Designing a minibinder against an LRCH2-like protein

The target is leucine-rich repeat and calponin homology domain-containing protein 2-like, from Amniota; the sequence used may be a single domain of it.

Target sequence: LSRNRFTEIPSEVWLFAPLETLNLYHNCIKIIPEAIKNLQMLTYLNISRNLLSTLPKYLFDLPLKVLVLSNNKLVSIPEEIGKLKDLMELDISCNEIQVLPQQMGKLQSLRELNIRRNNLQALPDELGDLPLVKLDFSCNKVTEIPVCYRKLHHLQVIILDNNPLQVPPAQ

The site combines a helical stretch, a short strand and neighbouring loops. A helical minibinder of 68 residues lies across it.

Starting binder: SDEERRRILRQRALLLTNVAVTEARRGGDAEAIIRELERIGEEGPDDEEVQRAVEAAIEKVREFARNR

The predicted pose of the binder on its target:
Amino acid sequence: LSRNRFTEIPSEVWLFAPLETLNLYHNCIKIIPEAIKNLQMLTYLNISRNLLSTLPKYLFDLPLKVLVLSNNKLVSIPEEIGKLKDLMELDISCNEIQVLPQQMGKLQSLRELNIRRNNLQALPDELGDLPLVKLDFSCNKVTEIPVCYRKLHHLQVIILDNNPLQVPPAQ
Amino acid sequence: SDEERRRILRQRALLLTNVAVTEARRGGDAEAIIRELERIGEEGPDDEEVQRAVEAAIEKVREFARNR
Repeated sequence: LSRNRFTEIPSEVWLFAPLETLNLYHNCIKIIPEAIKNLQMLTYLNISRNLLSTLPKYLFDLPLKVLVLSNNKLVSIPEEIGKLKDLMELDISCNEIQVLPQQMGKLQSLRELNIRRNNLQALPDELGDLPLVKLDFSCNKVTEIPVCYRKLHHLQVIILDNNPLQVPPAQ
Repeated sequence: SDEERRRILRQRALLLTNVAVTEARRGGDAEAIIRELERIGEEGPDDEEVQRAVEAAIEKVREFARNR
């Protein structure tokens, strides 16, 4: 279903309850319909390169392990994101997000977070509680790394370039 | 492997260096923070980017202390 001109997801998709993987990459989707909540086996969802500006609360009742929403028009992330207790990978890069909700600290399985190319001016302290292995917040407006990120003992990759951080300057 | 371990140490050093600068900007004990930064540089990998970041961070901490 990727690389099509769907403005809406074909309705027959919602009838297949055993679906574990849904790839809607590169379409023209503006709205995730309530019917998505019927996919109670869904662990992988890719809706990157679409036209999403909001995320519905019922998305966060799914057993998602991987959620890819890059290259949309998101301005914010609902606090209900914290309900995704099994989420291991979140990609919300290349959106228009200005602030992340503190409830992201509830993502206790989250290992990879990509928030590159947004409009963030600050990072929530609560990310310091996560089991992150990879954090990419490059190309934002972030001025400092929160002190509590000292707790990110599993971190193997941090991508921080193109932010107005105090040190190091852009090199 | 040794190469992977060195890479992880580099990333950890860059993270902790930035955390130290945040601490100083928020009014932390400048002398204690500088000692921590020196330790990060000494114990970190032999990496030019890490050393430059540590040196710049120490200067920034001194600047914050002078302005307070």

Below, residues numbered up to 68 belong to the binder, and those from 144 upward to the target. The site offers nonpolar side chains, including I145, V147, I158, L160 and V167, alongside charged E144, R150 and D161. The starting binder meets it mainly through helix 1. Each step alters the best design so far, called the template. All structures and binding effects here are computed, not measured.

Step 1. For this binder, E49V is predicted to help binding. On helix 3, E49 makes no steady contact with the target, and the valine only grazes A170. Meanwhile R12 loses its hydrogen bonds to H153 and the R150 backbone, so the contacts do not explain the gain. This variant becomes the template.

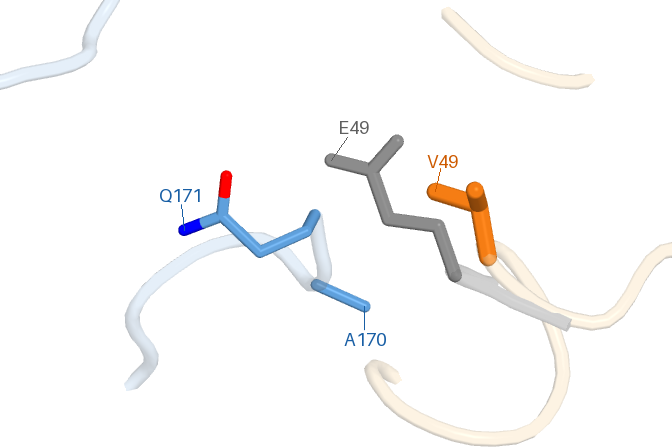
E49V near target A170 and Q171, with the old side chain gray, the new one orange and target residues blue. Only one of the repeated predictions is pictured each time, with dashes for its possible hydrogen bonds; the discussion ignores those that don't recur across predictions.

Step 2. The modelled interaction of the L14K, V19L variant loses much strength against the template. On helix 1, lysine 14 lies against L160, which the leucine only brushes, and leucine 19 adds I145 to the valine's contacts with V147 and R150. However, I8 and Q11 lose contact with Q156, and L16 with R150. A charge beside nonpolar L160, extra bulk at 19, or both may be responsible. Neither substitution is kept.

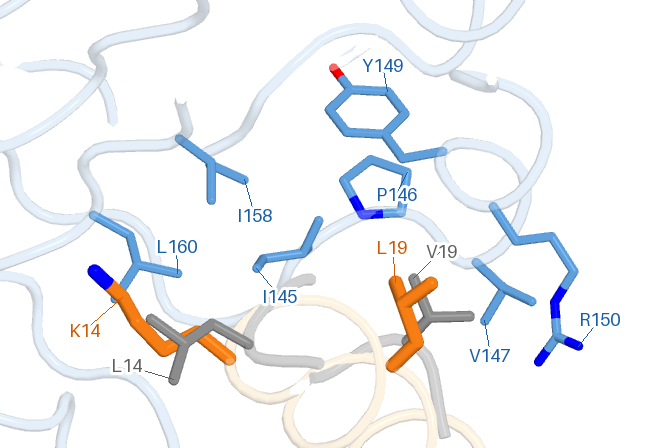
V19L and L14K, with target residues including I145, V147, R150 and L160.

Step 3. The predicted affinity of the R26L, A53N variant comes out about even with the template. Leucine 26 gives up a salt bridge from helix 1 to E144 and scarcely reaches V147, while asparagine 53 on helix 3 meets V167 more fully than alanine does. The two effects may cancel, or both may be small. The template stays.

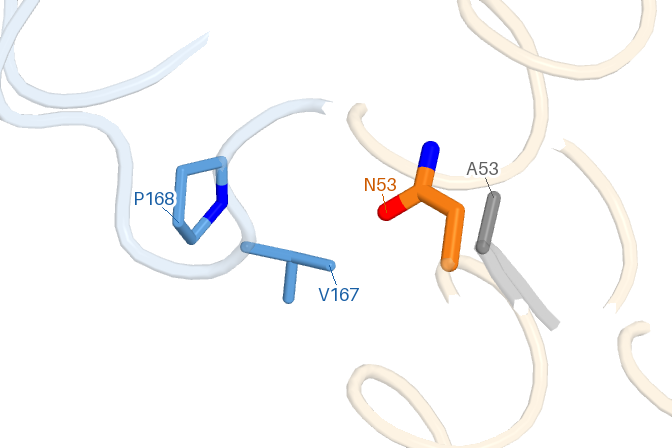
A53N beside target V167 and P168.

Step 4. With R12M and K60L, affinity for the target is expected to increase. R12 on helix 1 only skims H153 and L155, whereas methionine settles against L155 and I158, nonpolar partners that suit its flexible, uncharged side chain. On helix 3, leucine 60 trades the lysine's hydrogen bond to Q166 for faint contact with Q166 and V167. The binder also shifts: Q11 leaves Q156 and V157 and hydrogen-bonds to the L160 backbone, while L14 meets L160 and P168. The credit cannot be divided, and both substitutions enter the template.

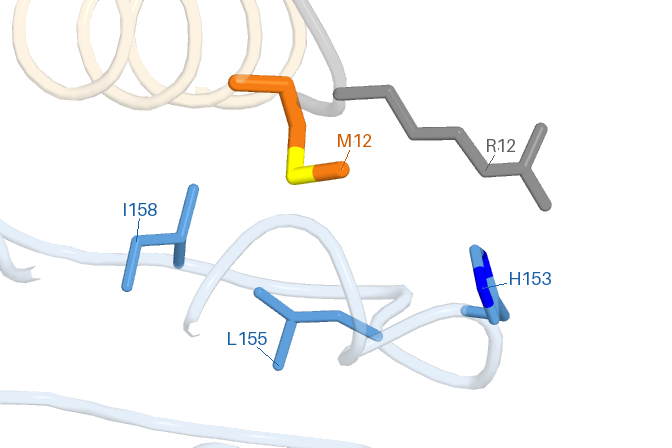
R12M with target H153, L155 and I158.

Step 5. Against this target, the L15F, E23D variant is predicted to be a better binder than the template. Both positions lie on helix 1. Phenylalanine keeps the leucine's contacts with I145 and I158 and adds Y149 and L155, suggesting that its ring fills this hydrophobic patch more completely. The shorter aspartate retains the V147 contact and the R150 salt bridge, and now also rests against R150. Either change could supply the gain, and both are carried forward.

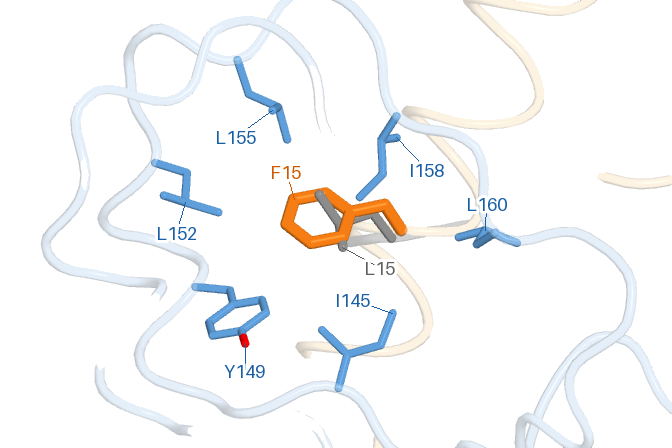
L15F among target I145, Y149, L152, L155, I158 and L160.

Step 6. For this binder, R25K is computed to be roughly binding-neutral. The arginine on helix 1 forms a salt bridge with E144, which the lysine hardly reaches. That bridge appears dispensable, perhaps because neighbouring R26 also pairs with E144. The template keeps R25.

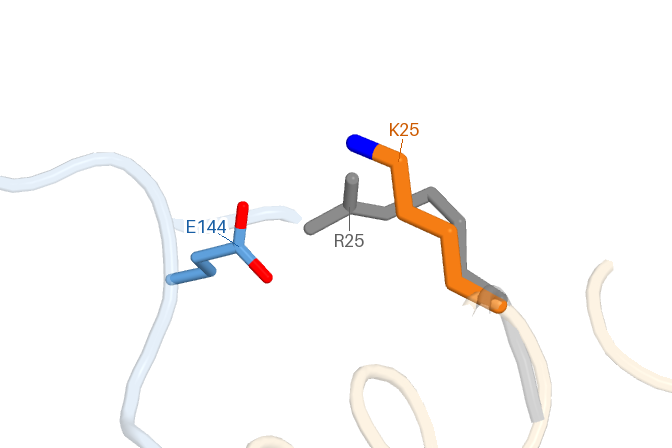
R25K beside target E144.

Step 7. The interaction made by the N18W, D23Q variant is predicted to weaken greatly against the template. N18, in the middle of the helix 1 interface, touches I145 and L165 and hydrogen-bonds to the backbone of Q166 and V167. Tryptophan loses these bonds and, with the binder repositioned, lies against I145, P146, V147, Y149 and R150. Neutral glutamine 23 forfeits the R150 salt bridge, and R26 now brings a like charge near R150. A broad ring apparently cannot make up for the disrupted polar pairings. The variant is dropped.

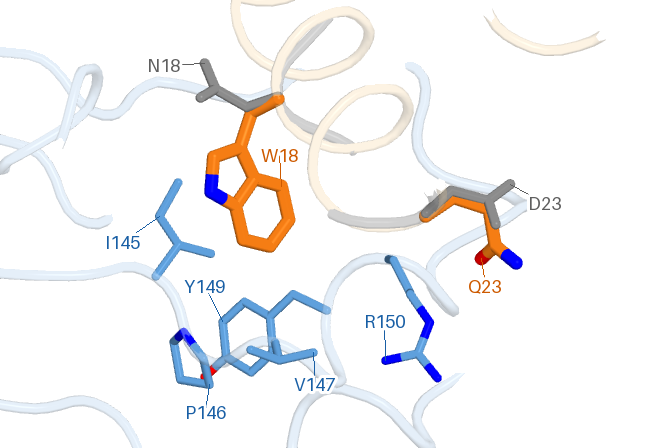
N18W and D23Q with target I145, P146, V147, Y149 and R150, the old binder overlaid on the new pose.

Step 8. The computed affinity of the N18T, E36W variant comes out far behind the template. Threonine retains contact with I145 and L165 and the bond to the V167 backbone, but misses the bond to Q166. On helix 2, tryptophan 36 removes a salt bridge to R150 and finds no lasting contact in return. Either loss could matter, and the template is unchanged.

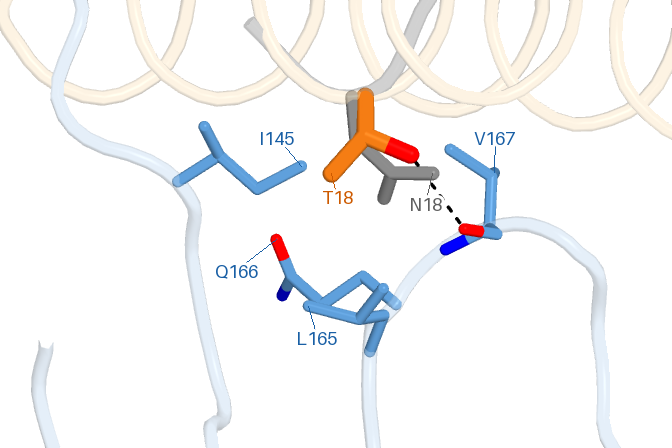
N18T with target I145, L165, Q166 and V167.

Step 9. With N18R and A53D, affinity is expected to decrease. Arginine lies along I145, L165 and V167 but makes neither of the asparagine's backbone hydrogen bonds. A53 fits against V167 and P168, whereas aspartate keeps only a glancing contact with V167. Both the missing bonds and a charge facing nonpolar residues are plausible costs. Neither substitution is retained.

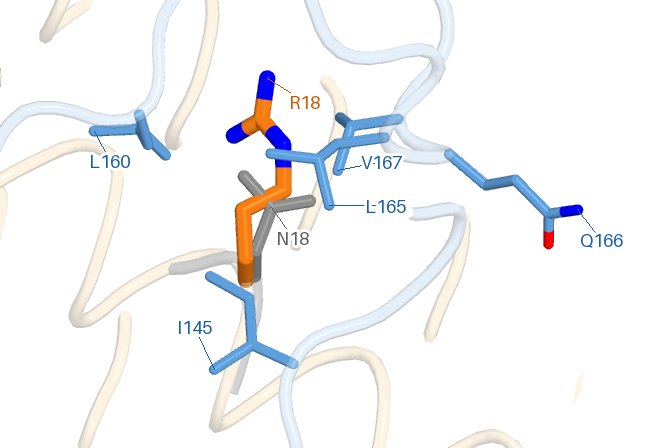
N18R with target I145, L160, L165, Q166 and V167.

Step 10. The A57I variant is modelled as a far worse binder than the template. Alanine 57 on helix 3 sits against V167, yet the larger isoleucine has no stable target contact. Helix 1 is affected too: T17 loses V167, N18 loses L165, and Q11 moves from I158 to I159 and D161. The likely reading is that a branched side chain does not fit here and unseats the binder. A57 stays.

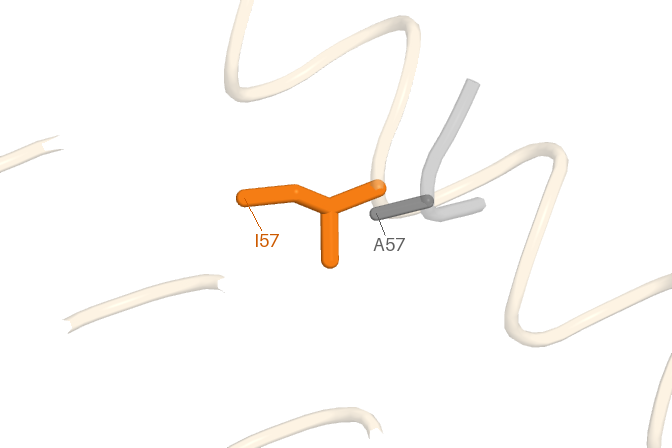
A57I, with the old binder overlaid on the new pose and no target residue near enough to draw.

Step 11. For this binder, A20W with R25H is predicted to hinder binding severely. On helix 1, tryptophan 20 presses against R150, which alanine only grazes, and histidine 25 exchanges the E144 salt bridge for contact with P168. The contacts of Q11 with I158, L14 with L160 and T17 with V167 disappear. Since step 6 loses the same bridge harmlessly, the bulk or shape of the new rings is the likelier cause. The template stands.

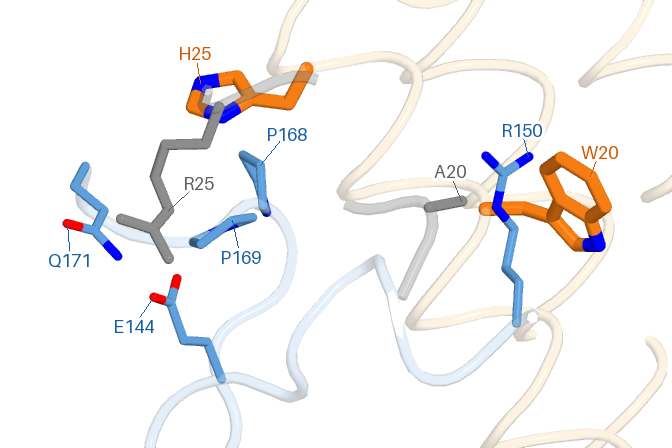
R25H and A20W with target E144, R150, P168, P169 and Q171.

Step 12. The modelled interaction of the N18V variant loses a great deal of strength against the template. Valine still touches I145 and L165, but its side chain cannot hydrogen-bond to the backbone of Q166 or V167. Nearby, T17 loses V167, V21 swaps Q166 for V167, and T22 no longer packs against I145. This substitution isolates position 18, and every replacement tried there loses at least one backbone bond, suggesting that the asparagine amide anchors helix 1. N18 is kept.

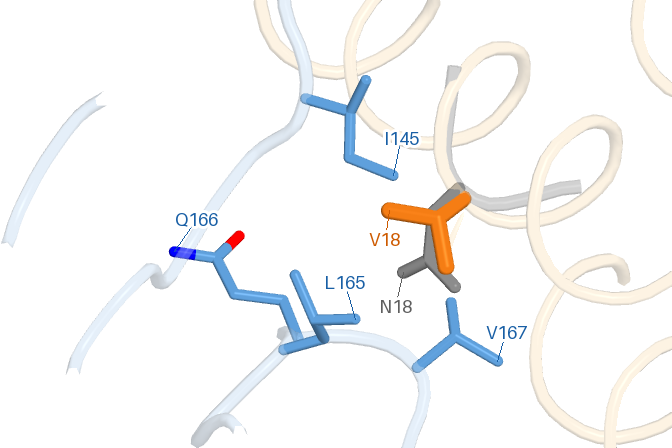
N18V with target I145, L165, Q166 and V167.

Step 13. The predicted affinity of the L14V variant comes out roughly level with the template. The smaller valine holds on to L160 but lets go of P168, while Q11 picks up I159. Position 14 seems to tolerate a shorter nonpolar side chain, but with no gain the template retains leucine.

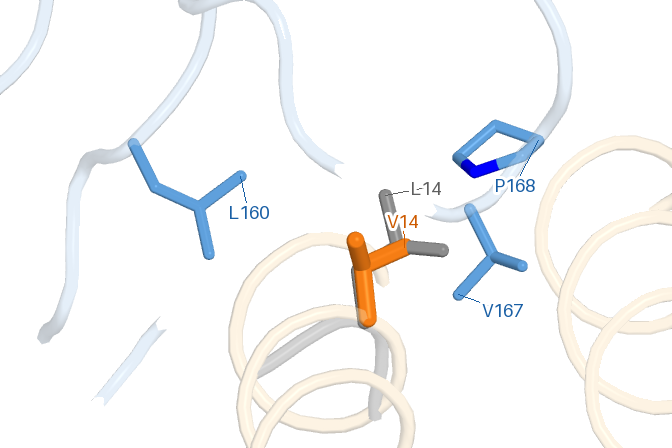
L14V with target L160, V167 and P168.

Step 14. With T22N and R26P, affinity is expected to fall sharply. T22 on helix 1 hydrogen-bonds to the I145 backbone and nestles against I145 and V147; asparagine preserves only the bond. Proline 26 removes a salt bridge to E144, and N18 loses its bond to Q166. Step 3 gives up that bridge without net cost, so lost packing at 22 or helix distortion by proline seems more likely to blame. Both substitutions are discarded.

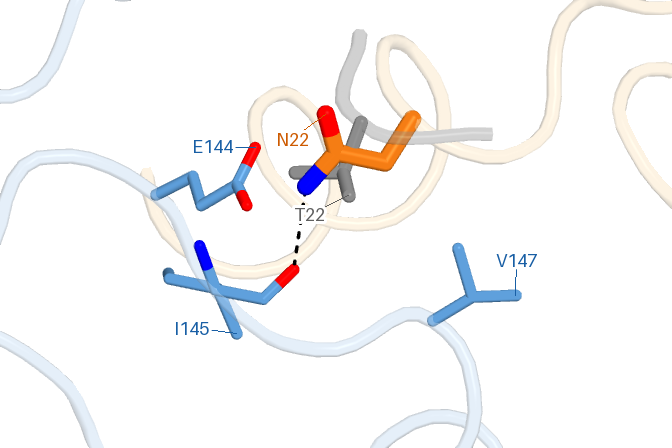
T22N with target E144, I145 and V147.

Step 15. The Q11R, D23E variant is predicted to be about as good a binder as the template. On helix 1, arginine 11 loses the glutamine's bond to the L160 backbone, but stretches along I158, I159 and L160 and forms a salt bridge with D161, which may compensate. Glutamate 23, the starting residue, keeps the R150 salt bridge with less packing against that arginine. The template remains as it is.

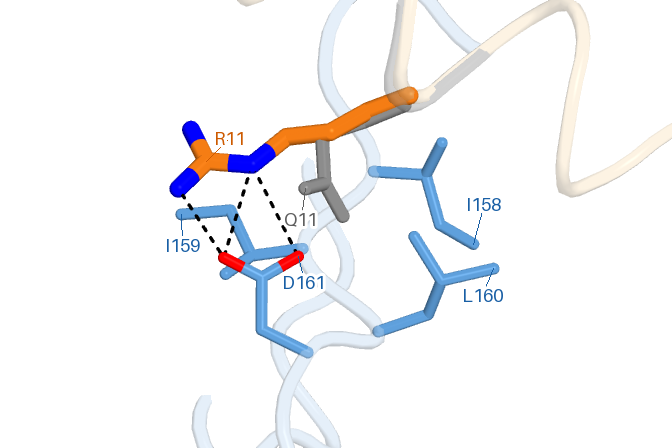
Q11R with target I158, I159, L160 and D161.

Step 16. For this binder, Q11I with T22V is computed to hinder binding strongly. Isoleucine still touches I158, and valine meets E144 and V147, but the hydrogen bonds to the backbone of L160 and I145 are gone. N18 also loses its bond to Q166, and M12 and L14 part from I158 and L160, respectively. Valine is nearly threonine's shape without the hydroxyl, which hints that this group matters, though the paired change prevents a firm assignment. The variant is set aside.

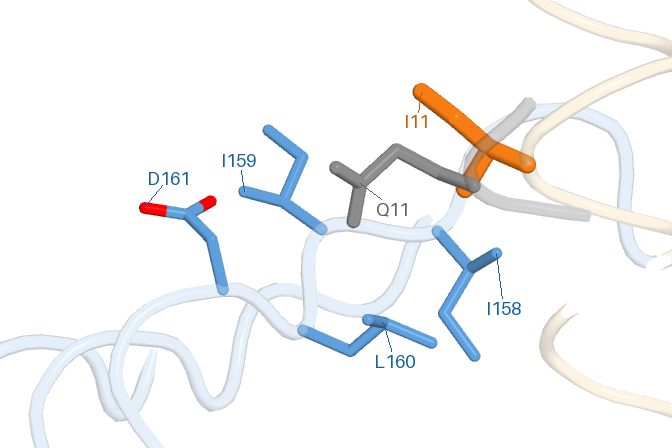
Q11I with target I158, I159, L160 and D161.

The best design overall is the template formed in step 5. It carries R12M, L15F, E23D, E49V and K60L, and is predicted to bind far better than the starting binder, with a confidently modelled interface.

Final binder: SDEERRRILRQMALFLTNVAVTDARRGGDAEAIIRELERIGEEGPDDEVVQRAVEAAIELVREFARNR

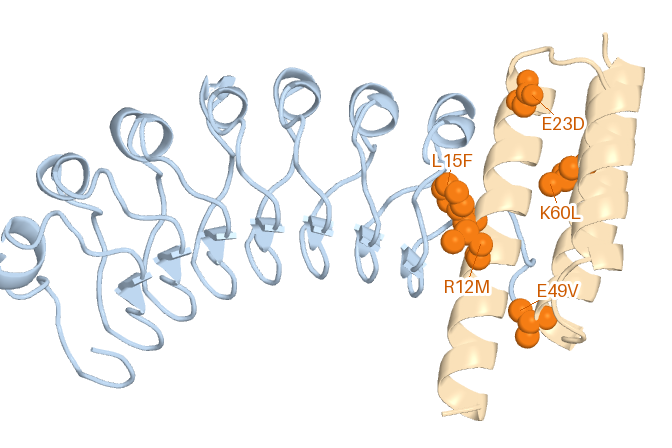
The final complex, with the target pale blue, the binder pale orange and side chains that differ from the start as orange spheres.

For this target, the predictions favor a helix 1 that combines hydrogen bonds to the target backbone with well-fitted nonpolar packing. The clearest preference is asparagine at 18, bonding to Q166 and V167. Threonine at 22 and glutamine, or possibly arginine, at 11 also appear useful, although that evidence comes from paired substitutions. With the same caution, methionine at 12 and phenylalanine at 15 suit the patch around L155 and I158, while either leucine or valine serves at 14.

Around this core, the favored design sets acidic residues at 23 and 36 against R150 and arginines at 25 and 26 against E144, where one bridge may suffice. On helix 3, the predictions prefer a small alanine at 57 facing V167, and valine over glutamate at 49. They argue against replacing N18 or putting a bulky residue at 57 and, less certainly, against lysine at 14, tryptophan at 20, proline at 26 and nonpolar substitutes for the side chains that bond to the target backbone.